A minibinder and its variants against a bacterial VbhA antitoxin domain

The starting design was an 80-residue, three-helix minibinder modelled against a bacterial antitoxin VbhA domain-containing protein. Nothing here was measured: all structures and outcomes are predictions.

Target sequence: MNDIDARLSPDEVAQARERRLVAMHLQEIEGNPLDADDIAMFEMFEREGWSHERCRAHIMERAAIAKSARAAE

Starting binder sequence: MPEEELKTLKDSLEAVIEDVEEAIKKVKKKVKKNPKKMKKTEKIVATVERVKKKRKAADNPEELIALLKVMIKKLKAEAN

Structure prediction before any mutation:
Amino acid sequence: MNDIDARLSPDEVAQARERRLVAMHLQEIEGNPLDADDIAMFEMFEREGWSHERCRAHIMERAAIAKSARAAE
Amino acid sequence: MPEEELKTLKDSLEAVIEDVEEAIKKVKKKVKKNPKKMKKTEKIVATVERVKKKRKAADNPEELIALLKVMIKKLKAEAN
């Protein structure tokens, strides 16, 4: 279980940002551009130094909400 | 530790992929007579197939996190 206070170091944040930018560009090329809200989320993760597990958990919570909305149909 | 982190991300991505695939199956039944909506669904299917390949090949967590977000957006798009 990751400590919610665990933060990436500045060097780790720089690497994460570079990798995120590459991944985002690849998705744009494939027709899946991320919108301004998505970019703001990633920039918040990077600014706050969130661990990858914390980022994953945040995103999966959003997935659960989307799944529940679809099932209610 | 990075191996466990990648595994957890890959498992999460697979779960979202499965949810998107289930949503696609339902939408295809509803929109079979609407070529415009069927074309949109087929683009999402192509995206899912590319994401499955990237999931297998991915070696960094940021790529997987980005793919998670893409799939959640597709799941949300198919919720209508």

The binder's first helix lay along target H52, R56, M60, K67 and R70, while its second formed salt bridges to target E30. Its third helix ran from target R19 and H52 across nonpolar F42 and I59 and acidic D35 and D38, ending in a short tail beside target R70. Each variant was made from, and compared with, the current lead, initially this design.

The first variant changed A to T at position 79, in the tail. The predicted binding verdict was steady. Threonine kept alanine's contact with target R70 and added a hydrogen bond to it, with no evident benefit, so alanine stayed.

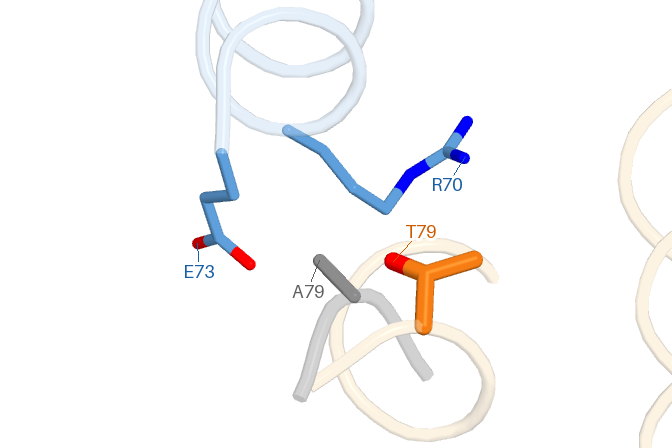
A to T at position 79 beside target R70 and E73, with the old side chain gray, the new one orange and target residues blue. Each close-up shows one of several predicted models, with close polar atoms joined by dashes; the text goes by what most predictions agree on, which may be fewer bonds.

E to I at position 63, in the third helix, was predicted to be a large impairment. The glutamate had only grazed target A23, yet with isoleucine the binder could not be placed reliably. That faint contact does not explain the loss. The edit was dropped.

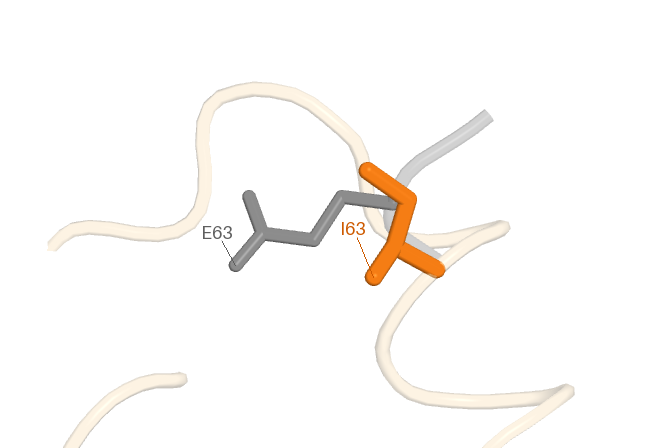
E to I at position 63, with the old binder laid onto the new pose and no target residue near enough to draw.

With K to V at position 69, also in the third helix, predicted affinity exceeded that of the current lead. Lysine had rested against target D38 and M41, forming a salt bridge with D38. Valine still touched D38 and now met target F42 and I59. Elsewhere, binder L75 gained contact with target R70, and binder K76 came near the similarly charged target R62. Covering nonpolar surface with a compact hydrophobic side chain was probably worth more than the salt bridge. This variant became the current lead.

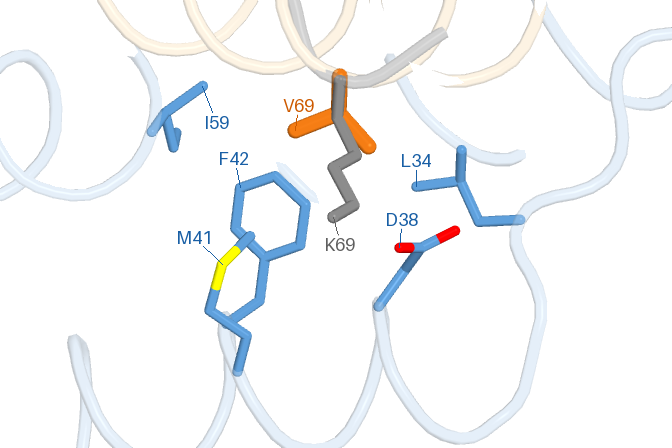
K to V at position 69, with target L34, D38, M41, F42 and I59.

For A to P at position 79, the computed verdict was improved binding. Proline touched target R70 less than alanine had, but the backbones of binder L75 and A77 gained hydrogen bonds to that arginine. Meanwhile, binder R50 lost its hydrogen bond to the backbone of target E30, and binder E78 approached the negative target E73. Proline restricts the backbone and may have shaped the tail to suit R70 in a way that alanine and threonine did not. P79 joined V69 in the current lead.

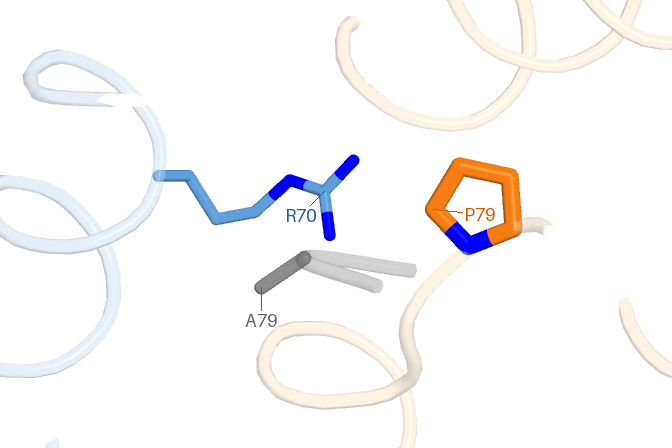
A to P at position 79 near target R70, with the old binder laid onto the new pose.

L to D at position 9, in the first helix, was modelled as a severe impairment. Leucine had lain against target R56, whereas the aspartate variant had no dependable placement. An acid might seem a natural partner for arginine, but arginine also has a hydrocarbon stem, and nonpolar packing was probably what this site needed. Leucine stayed.

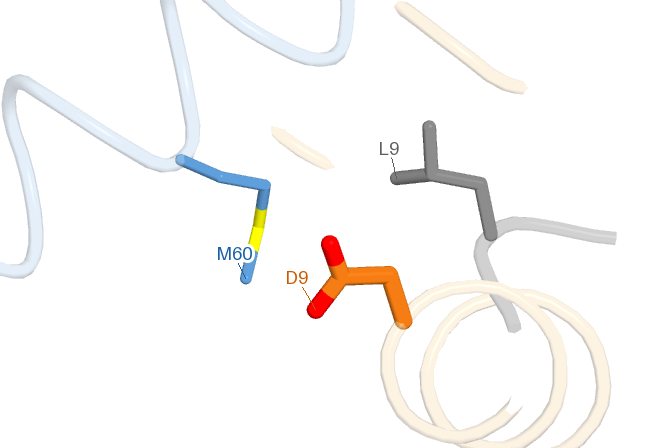
L to D at position 9, with target M60 and the old binder superimposed on the new pose.

The affinity predicted for L to I at position 75, late in the third helix, roughly equalled that of the current lead. Both residues touched target A66 and K67 and made a backbone hydrogen bond to target R70, but isoleucine traded packing against R70 for target A63. Binder I72 gained contact with target R62, while binder L68, K76 and A77 lost their respective links to target I59, A66 and R70. The rearrangement brought no net gain and was not kept.

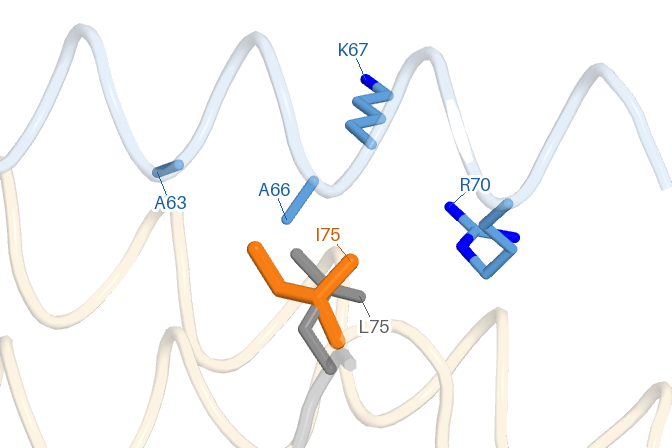
L to I at position 75, with target A63, A66, K67 and R70.

K to A at position 73, in the third helix, left predicted binding steady. Lysine had touched target L34 and formed salt bridges with target D35 and D38, while alanine made no lasting contact. Charged groups give up favorable interactions with water when they pair, which may be why these bridges were dispensable. The current lead kept K73.

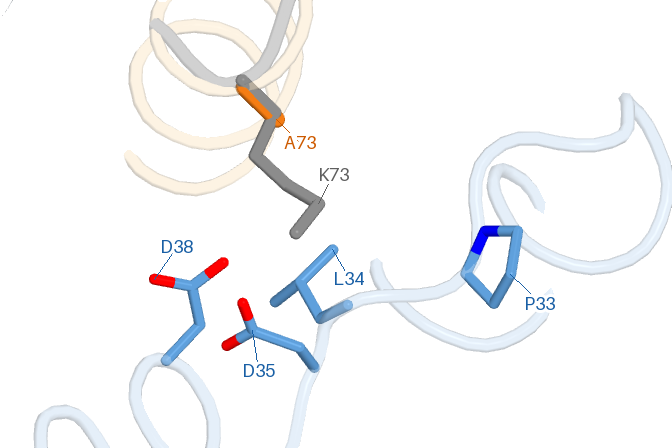
K to A at position 73, with target P33, L34, D35 and D38.

A to V at position 66, in the third helix, was computed to be a probable wash. Valine settled against target A23 and F42, which alanine had only brushed. In the tail, binder A77 lost its hydrogen bond to target R70, and binder E78 no longer sat near target E73. Gains and losses may have cancelled, and the edit was set aside.

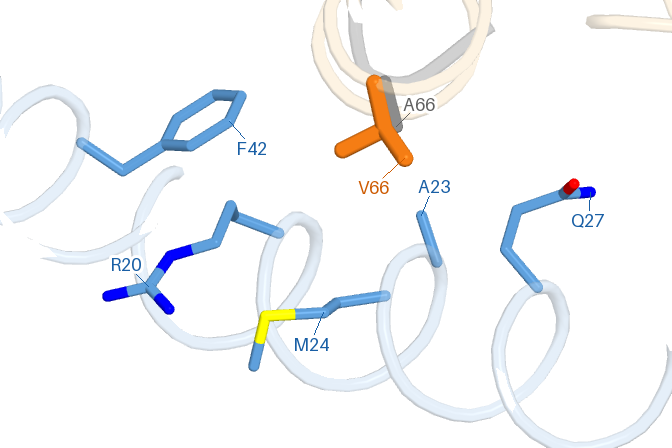
A to V at position 66, with target R20, A23, M24, Q27 and F42.

With L to T at neighboring position 67, expected affinity trailed that of the current lead. Leucine had scarcely reached target Q27, and threonine hydrogen-bonded to it. Binder R50 regained its bond to the backbone of target E30 and binder E62 met target R20, but binder L68 lost contact with target I59. That lost packing, or threonine's poorer fit in a helix, may have outweighed the new bonds. Leucine was retained.

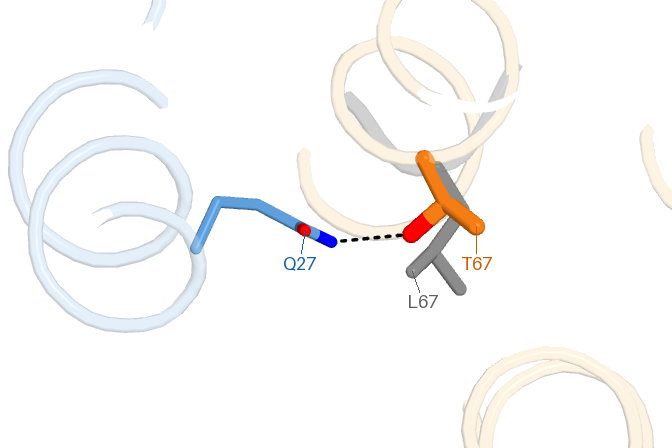
L to T at position 67, with target Q27.

For K to N at position 73, the predicted verdict was little change in binding. A hydrogen bond to target D38 replaced lysine's salt bridges and its contact with target L34. As with alanine, the positive charge appeared unnecessary, but removing it offered nothing to carry forward.

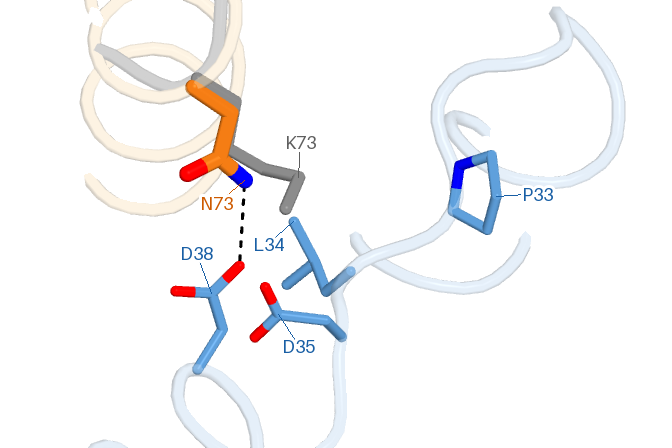
K to N at position 73, with target P33, L34, D35 and D38.

P to Q at position 61, at the start of the third helix, was a predicted wash. Glutamine leaned on target H52 as proline had, although binder E5 lost both its packing and its hydrogen bond with that histidine. This end of the interface seemed to tolerate some change. Proline stayed.

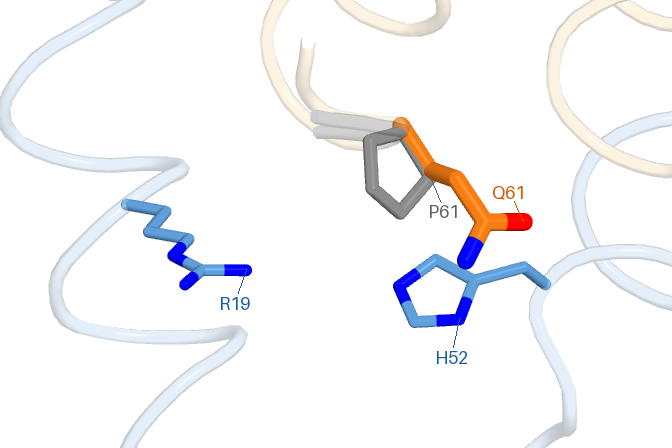
P to Q at position 61, with target R19 and H52.

The modelled affinity conferred by V to A at position 70, midway along the third helix, fell below that of the current lead. Valine had fitted against target Q27 and N32, which the shorter alanine hardly reached. A new contact between binder E62 and target R20 did not compensate. Polar residues also offer surface to pack against, and valine's bulk probably mattered here. The edit was discarded.

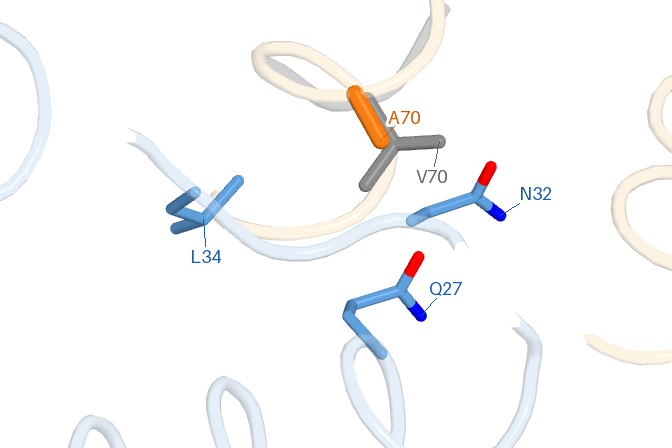
V to A at position 70, with target Q27, N32 and L34.

For L to H at position 9, the computed verdict was much worse binding. Where leucine had packed against target R56, histidine left the binder without a trustworthy pose. Since aspartate had done the same, the shared cause was more likely the loss of leucine's shape and nonpolar character than negative charge alone. L9 remained.

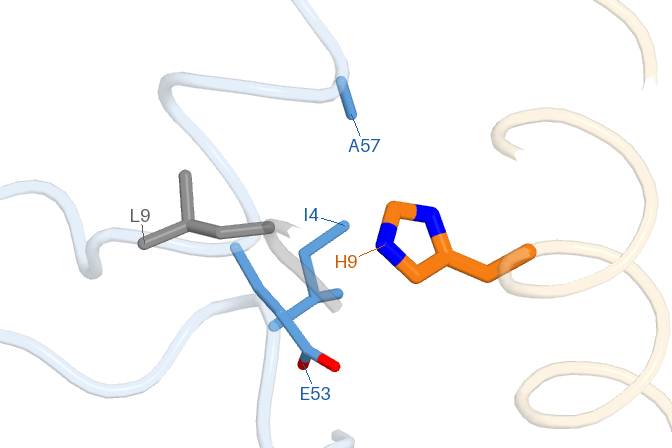
L to H at position 9, with target I4, E53 and A57 and the old binder laid onto the new pose.

K to H at position 73 was modelled as a probable wash. Histidine touched and hydrogen-bonded to target D38 in place of lysine's salt bridges, and binder I72 gained contact with target R62. Lysine, alanine, asparagine and histidine had all fared alike, suggesting a permissive position. The current lead was unchanged.

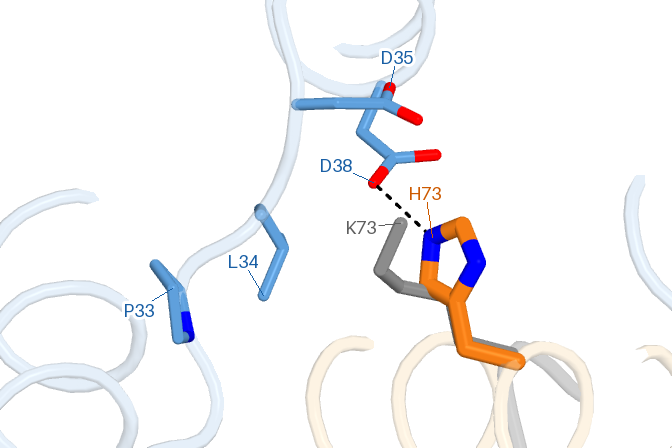
K to H at position 73, with target P33, L34, D35 and D38.

With E to L at position 78, in the tail, predicted affinity surpassed that of the current lead. Glutamate had placed its negative charge near target E73. Leucine removed that pairing, and its backbone hydrogen-bonded to target R70. The backbone of binder P79 also gained a bond to R70, while that of binder A77 lost one. Relief of repulsion and a reseated tail are plausible reasons, as leucine's side chain showed no packing with the target. This variant became the current lead.

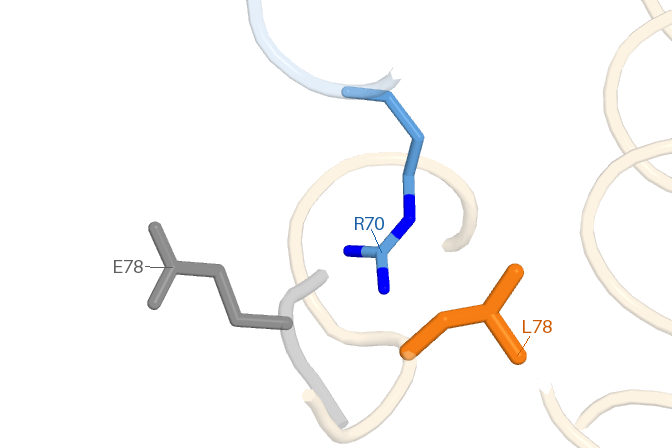
E to L at position 78 near target R70, with the old binder superimposed on the new pose.

For E to R at position 62, early in the third helix, predicted binding held steady. Arginine lost glutamate's salt bridge to target R19 but kept the packing against target A16, R19 and H52 and the hydrogen bond to H52, adding another to the backbone of target W50. Binder I65, L67 and K74 gained packing with target H52, Q27 and N32 respectively, while binder E5 lost its hydrogen bond to H52. The additions may have offset the charge reversal. The edit was not adopted.

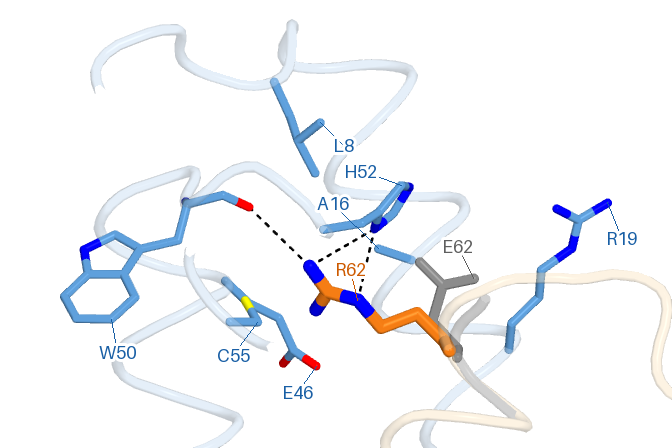
E to R at position 62, with target L8, A16, R19, E46, W50, H52 and C55.

The best design overall carried K to V at position 69, A to P at position 79 and E to L at position 78. It was predicted to bind far better than the starting design, with a confidently modelled interface.

Final binder sequence: MPEEELKTLKDSLEAVIEDVEEAIKKVKKKVKKNPKKMKKTEKIVATVERVKKKRKAADNPEELIALLVVMIKKLKALPN

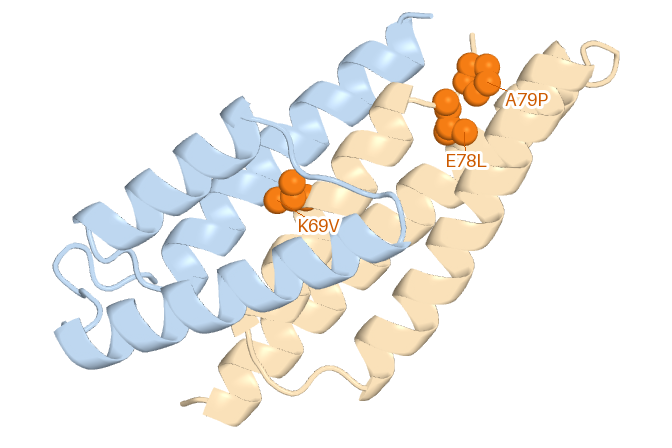
The whole final complex, with the target pale blue, the binder pale orange and side chains that differ from the start as orange spheres.

Against this target, the predictions favor nonpolar packing from the first and third helices: leucine at binder position 9 against target R56, a compact hydrophobic residue at 69 against target F42 and I59, and valine's bulk at 70 against target Q27 and N32. Either leucine or isoleucine suits 75. They also favor a tail that offers its backbone to target R70, with uncharged leucine at 78 and proline at 79. Binder positions 61, 62, 66 and 73 tolerated the replacements tried, even where salt bridges were lost.

The predictions argue against aspartate or histidine at binder position 9, lysine at 69, alanine at 70 and an acid at 78, near target E73. They also favor glutamate over isoleucine at 63 and leucine over threonine at 67, so a residue that scarcely meets the target is not necessarily free to change.